Engineer: A histidine on a target helix, flanked by hydrophobic side chains, marks this site on a DUF3783 domain-containing protein from Bacillota. The binder is a nanobody, numbered sequentially rather than by an antibody scheme.

Target: MQQKSTQKILLFSVAAQKVEKIKALCKNLGISVQQVEKSDYGQKLGAIAGITGFKKDGSRYSGADFPAELLVFSGINSSQMDIFLAEYKKAGIEPIGCKAVVTPDNVFWSADKLFREIFREHLFMNR

Starting nanobody: QVQLQESGGGLVQPGSSLRLSCAASGFTFDRYELHWVRQAPGKGPEWVSSIGAGGDKINYATSVKGRFSISRDNPSKTLYLQMNSLRPEDSAVYYCARLGGDDKLPFKGAFSYRGQGTQVTVSS

Predicted structure:
């Protein structure tokens, strides 16, 4: 079961014009969109997503920007996710190559750690 | 069908320069960020550089920053890597890569596309 107050898409390192296209799409779908500031990339995913029990720790991320765009689903069930992906394709919006879902395990990871895990494995899986 | 074909590698001495090219076909080139990845014998893949769809958002691995320059020419569907001040530790097969375009999510191990690679060997 998904918490309605945390149903959102988190965007990392996505160009502003693409973010606006995604927001317009998601408004029609009733999905909240959050463009995550680079200063928050070191925060726990649960804190960024606003999940109950998680708080930002006051630190600011000072590392490099992500070398690829990242889209993270928070509190969105598989049916709604399928609708979003279909509507994204129909809208002709440029693809985002790295995608993830908030899980009970990765909710405790920093966004930076999440990106590194996805990005490294993404490259390893294609020969 | 997505195709990427790298070229421009070779055997050079330390301090030399090389320019790698990657010819792309089978996808809308100007809508995807692109990457260079390298793999030395017996080692895992190492990310080298990336460039956004419009030629912006350029990033480099710390090990190559200041020596390598990534660029793209969207009309010719070609990605480039200018490699200056080459070192023996730069020796590897270099691949151009596009991250996944699949609308279905594998939340781990997403698709990425790469070519067959071009060998760069830096040796005295």
């Amino acid at each position: 079961m998904q918490q309605k107050s945390t149903q959102k898409i988190l965007l990392f390192s996505v160009a502003a014009q693409k973010v606006e296209k995604i927001k317009a799409l998601c408004k029609n779908l009733g999905i909240s969109v959050q463009q995550v500031e680079k200063s928050d990339y070191g925060q726990k995913l649960g804190a960024i997503a606003g999940i109950t029990g998680f708080k930002k720790d006051g630190s600011r991320y000072s590392g490099a920007d992500f070398p690829a765009e990242l889209l993270v689903f928070s509190g969105i069930n598989s049916s709604q996710m399928d609708i979003f992906l279909a509507e994204y394709k129909k809208a002709g919006i440029e693809p985002i190559g790295c995608k993830a879902v908030v899980t009970p395990d990765n909710v405790f990871w920093s966004a930076d750690k999440l990106f590194r895990e996805i990005f490294r494995e993404h490259l390893f899986m294609n020969r | 069908q997505v195709q990427l074909q790298e070229s421009g590698g070779g055997l050079v001495q330390p301090g030399s320069s090389l320019r790698l090219s990657c010819a792309a076909s089978g996808f809308t080139f100007d809508r995807y960020e692109l990457h260079w990845v390298r793999q030395a014998p017996g080692k895992g893949p190492e990310w080298v550089s990336s460039i956004g769809a419009g030629g912006d958002k350029i990033n480099y691995a710390t090990s190559v920053k200041g020596r390598f320059s990534i660029s793209r020419d969207n009309p010719s569907k070609t990605l480039y890597l200018q490699m200056n001040s080459l070192r023996p530790e730069d020796s590897a097969v270099y691949y151009c890569a596009r991250l996944g375009g699949d609308d279905k999510l594998p939340f781990k191990g997403a698709f990425s596309y790469r070519g067959q690679g071009t060998q760069v060997t830096v040796s005295s």

Analyst: That is target His122, which meets the binder's CDR3 loop, while binder framework residues cover target Phe119, Leu123 and Phe124. All structures and binding outcomes here are computed, not measured. Each round is compared with the reference, the best design so far.

Engineer: Which way does affinity move with Gly109Tyr+Phe111Leu?

Analyst: Nowhere much, by prediction, so the reference stays. Binder Tyr109 finds no lasting partner, and position 111 trades a backbone hydrogen bond to target His122 for contact with target Arg127. Gains and losses may cancel.

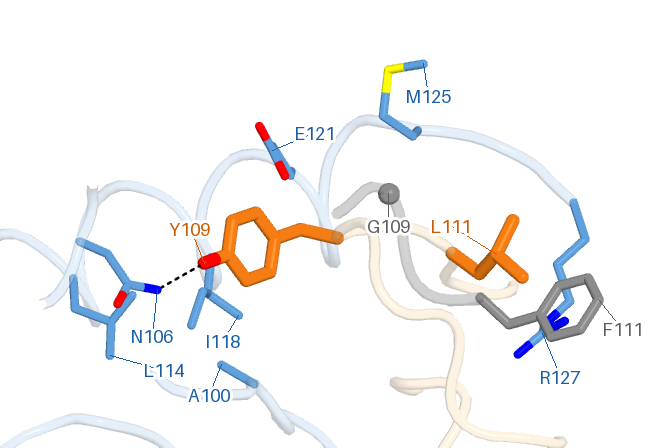
Gly109Tyr+Phe111Leu near target Glu121, Met125 and Arg127, with old side chains gray, new ones orange and target residues blue. The close-ups each come from a single predicted structure, whose polar contacts are dashed; the text counts only contacts that most of the models share.

Engineer: I'm considering ordering Asp103Gly. Does it bind better or worse?

Analyst: Worse; predicted binding drops. Binder Asp103 only grazes target Leu85 and Lys89, yet the variant cannot be placed reliably. Losing a negative charge near that lysine, or loosening the loop, might be responsible.

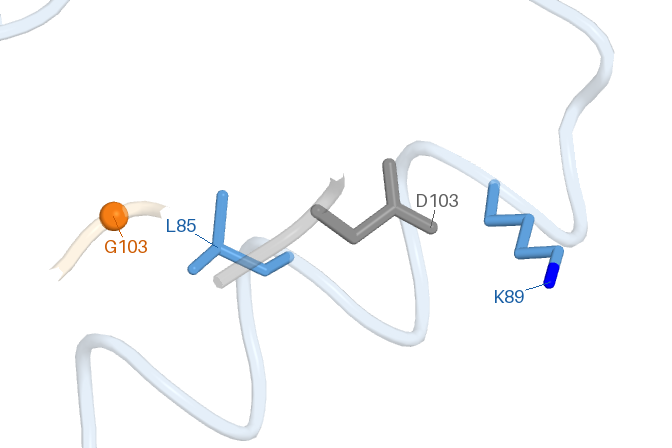
Asp103Gly laid onto the reference pose, beside target Leu85 and Lys89.

Engineer: Any benefit from Ser112His+Tyr113Leu?

Analyst: None; it's a large predicted liability. Binder Ser112 hydrogen-bonds with target His122 and Asn126, and binder Tyr113 brushes that asparagine. The variant has no dependable pose, and this round alone cannot divide the blame.

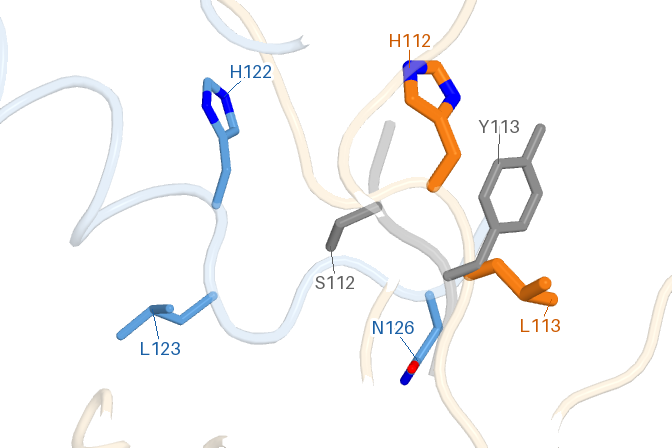
Ser112His+Tyr113Leu with target His122, Leu123 and Asn126.

Engineer: Where does affinity go with Ser112His alone?

Analyst: Downward in the prediction, though less steeply. The pose is again uncertain, but histidine may be too bulky where serine reaches the target backbone. The milder loss suggests Tyr113Leu adds its own cost to the pair.

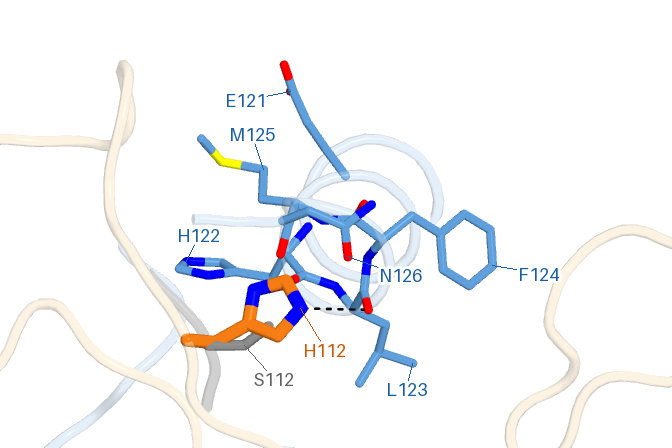
Ser112His beside target residues Glu121 through Asn126.

Engineer: Is Leu99Gly+Phe107His better or worse than the reference?

Analyst: Far worse; modelled binding falls sharply. Binder Leu99 rests against target Phe119 and His122, and binder Phe107 against target Met81, Ala100 and Val101. Both replacements remove hydrophobic surface, a plausible cause, but neither is isolated and no trustworthy pose emerges.

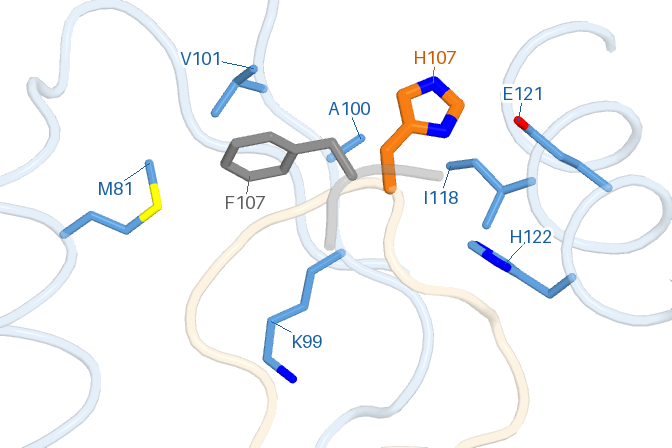
Phe107His among target Met81, Ala100 and Val101.

Engineer: Does Leu34Met+Lys104Thr bring any benefit?

Analyst: Yes, a predicted benefit, and both enter the reference. The pose shifts: binder Thr104 and Gly101 now hydrogen-bond through their backbones to target Lys99, and binder Asp102 meets target Lys89, while binder Phe107 leaves target Met81. The old Lys104 has no stable contact, and removing its charge may ease the approach to target Lys99. Position 34 stays off the target, but an internal effect remains possible.

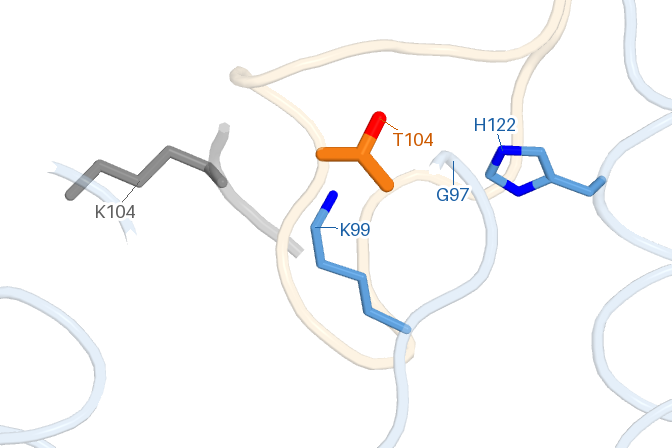
Lys104Thr with target Gly97, Lys99 and His122, the old binder laid onto the new pose.

Engineer: Which direction does Pro106Trp+Ser112Val take affinity?

Analyst: Steeply downward, as computed. Binder Pro106 nestles among target Phe73, Met81, Lys99, Ala100 and Val101, while Ser112 now only skims the target's His122 region. Either larger side chain could crowd the interface, though the variant's placement is too uncertain to tell.

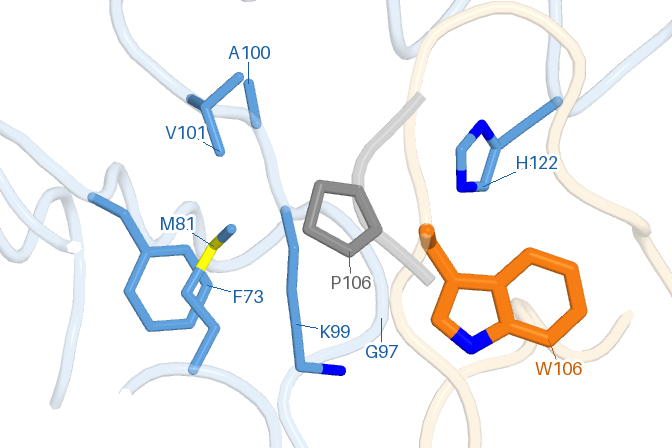
Pro106Trp among target Phe73, Met81, Lys99 and Val101.

Engineer: If I order His35Met, should I expect better or worse binding?

Analyst: Worse, by prediction. Both side chains touch target Phe119 from CDR1, so that contact doesn't explain it. Farther off, binder Gly101 loses its bond to target Lys99 and binder Asp102 leaves target Lys89 and Pro95, suggesting His35 helps seat CDR3.

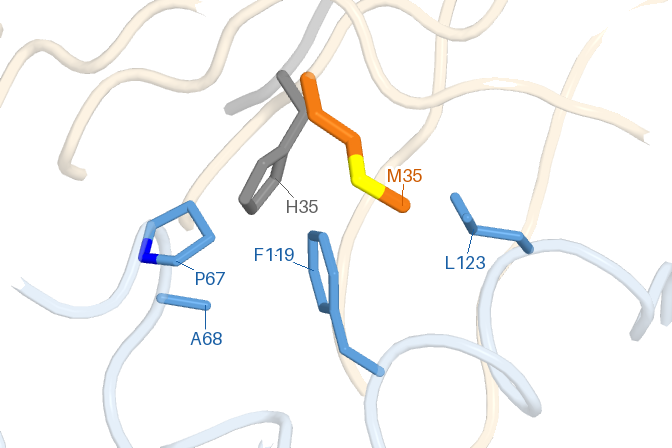
His35Met near target Pro67, Phe119 and Leu123.

Engineer: Anything to gain from Asp56Gly+Gly101Leu?

Analyst: Nothing; the expected cost is large. Binder position 56, in CDR2, has no consistent contact either way. Leu101 lacks the glycine's backbone bond to target Lys99, and neighbouring binder Asp102 loses its packing. The loop may need glycine there, though Asp56Gly could contribute.

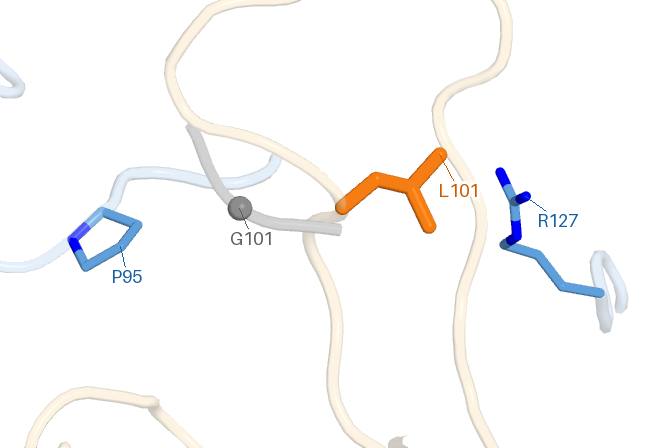
Gly101Leu with target Pro95 and Arg127.

Engineer: How does affinity respond to Ser112Leu?

Analyst: It drops a long way in the model. The leucine does reach target Leu123, but the pose shifts, separating binder Asp102, Thr104 and Pro106 from their respective contacts with target Lys89, Lys99 and Phe73. As with histidine and valine, extra bulk here seems poorly tolerated.

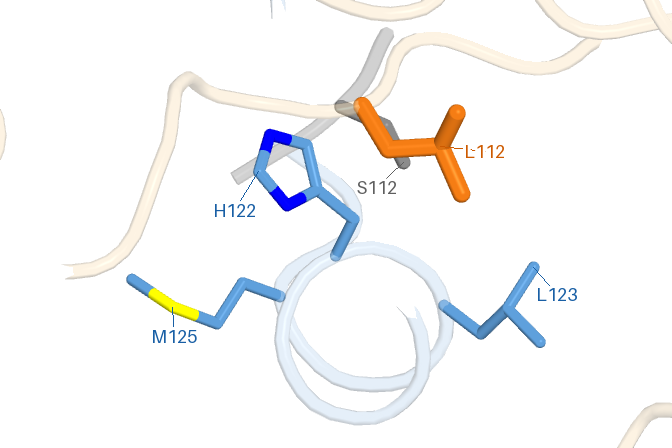
Ser112Leu beside target His122, Leu123 and Met125.

Engineer: Would Asp102Tyr bind better or worse?

Analyst: Better; predicted binding improves, and this becomes the reference. Tyrosine keeps the aspartate's contacts with target Lys89 and Pro95, adds target Tyr88 and Ile93, and hydrogen-bonds to the Ile93 backbone, which binder Arg31 releases. An aromatic ring with a polar tip appears to suit this partly hydrophobic patch.

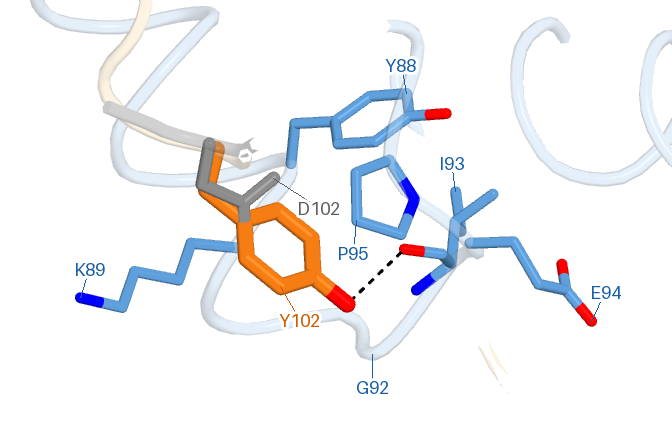
Asp102Tyr with target Tyr88, Lys89, Ile93 and Pro95.

Engineer: Any binding benefit from His35Trp+Lys108Asn?

Analyst: None; it's a severe computed liability, with no settled pose. Binder His35 lies against target Phe119, whereas binder Lys108 has no regular partner. Tryptophan may disturb the fit, as methionine seems to, but the two replacements aren't separated.

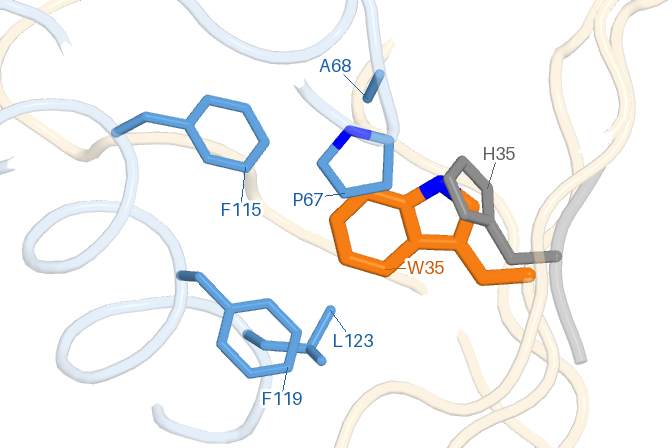
His35Trp near target Ala68, Phe119 and Leu123.

Engineer: Which way does affinity go with Phe107His+Trp at 111, that is, Phe107His+Phe111Trp?

Analyst: Upward, by prediction, and both carry forward. Binder Trp111 lies against target Met125 and Arg127, where phenylalanine only brushes the methionine. Binder position 107 gives up packing with target Ala100 and Val101 and a backbone bond to target Lys99. The broader ring may outweigh that loss, but neither replacement appears alone. This also makes Leu99Gly the likelier culprit in the earlier pair, although the background differs.

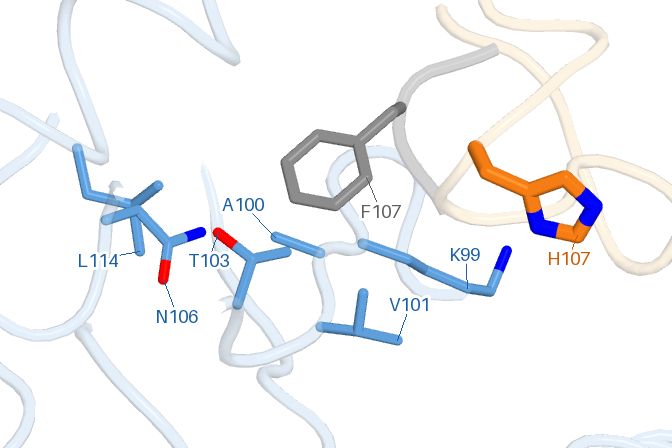
Phe107His with target Lys99, Ala100 and Val101.

Engineer: Before I order Glu33Arg+Asp103Ser, is it better or worse?

Analyst: Much worse in predicted binding, and its position on the target is unresolved. Binder Glu33 sits near negatively charged target Glu69, so arginine looks attractive. However, the glutamate also hydrogen-bonds to that residue's backbone and touches target Ala68. Losing those contacts, or binder Asp103, could explain the drop.

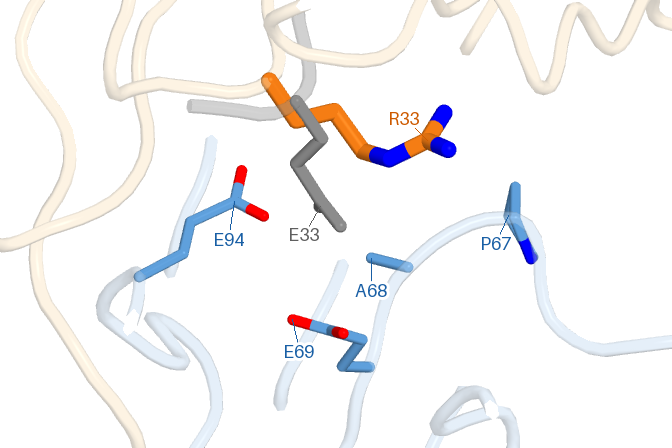
Glu33Arg near target Ala68, Glu69 and Glu94.

Engineer: Does Asp103Ala offer any benefit?

Analyst: No, it carries a large predicted penalty. A glancing contact with target Lys89 gives way to one with target Leu85, which binder Leu105 now also meets. That hardly explains the loss. Since every variant lacking Asp103 fares worse, its charge or its influence on loop shape may matter.

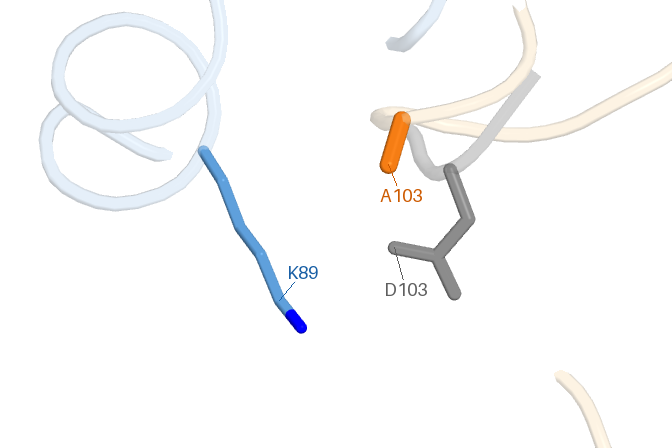
Asp103Ala beside target Lys89.

Engineer: Which design ranks highest overall?

Analyst: The one carrying Leu34Met+Asp102Tyr+Lys104Thr+Phe107His+Phe111Trp. It is predicted to bind far better than the start, with a confidently modelled interface.

Its sequence: QVQLQESGGGLVQPGSSLRLSCAASGFTFDRYEMHWVRQAPGKGPEWVSSIGAGGDKINYATSVKGRFSISRDNPSKTLYLQMNSLRPEDSAVYYCARLGGYDTLPHKGAWSYRGQGTQVTVSS

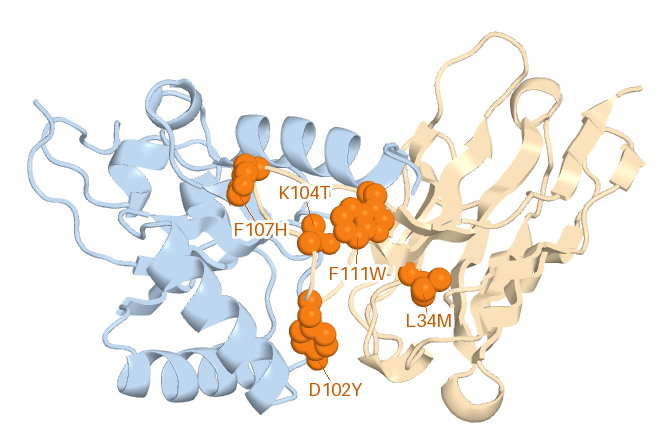
The final complex, with the target pale blue, the binder pale orange and side chains differing from the start as orange spheres.

Engineer: So what does this target want from a binder?

Analyst: The predictions favor a CDR3 with tyrosine at 102 against target Tyr88 and Ile93, Gly101 and Thr104 offering their backbones to target Lys99, and compact Pro106 beside target Phe73 and Met81. Hydrophobic binder Leu99 covers target His122 and Leu123, and broad Trp111, favored together with His107, reaches target Met125 and Arg127.

Around that loop, binder His35, Val37, Pro45 and Trp47 cover the target's hydrophobic helix face, while binder Arg31, Glu33, Ser50 and Lys57 hydrogen-bond to target backbone.

The predictions argue against enlarging binder Ser112 or replacing His35 or Asp103. On paired evidence only, they also discourage bulk at 101 or 106, removing the Leu99 side chain and reversing the charge at 33. They favor keeping even the lightly touching serine at 112 and aspartate at 103, probably because these help the rest of the loop stay seated.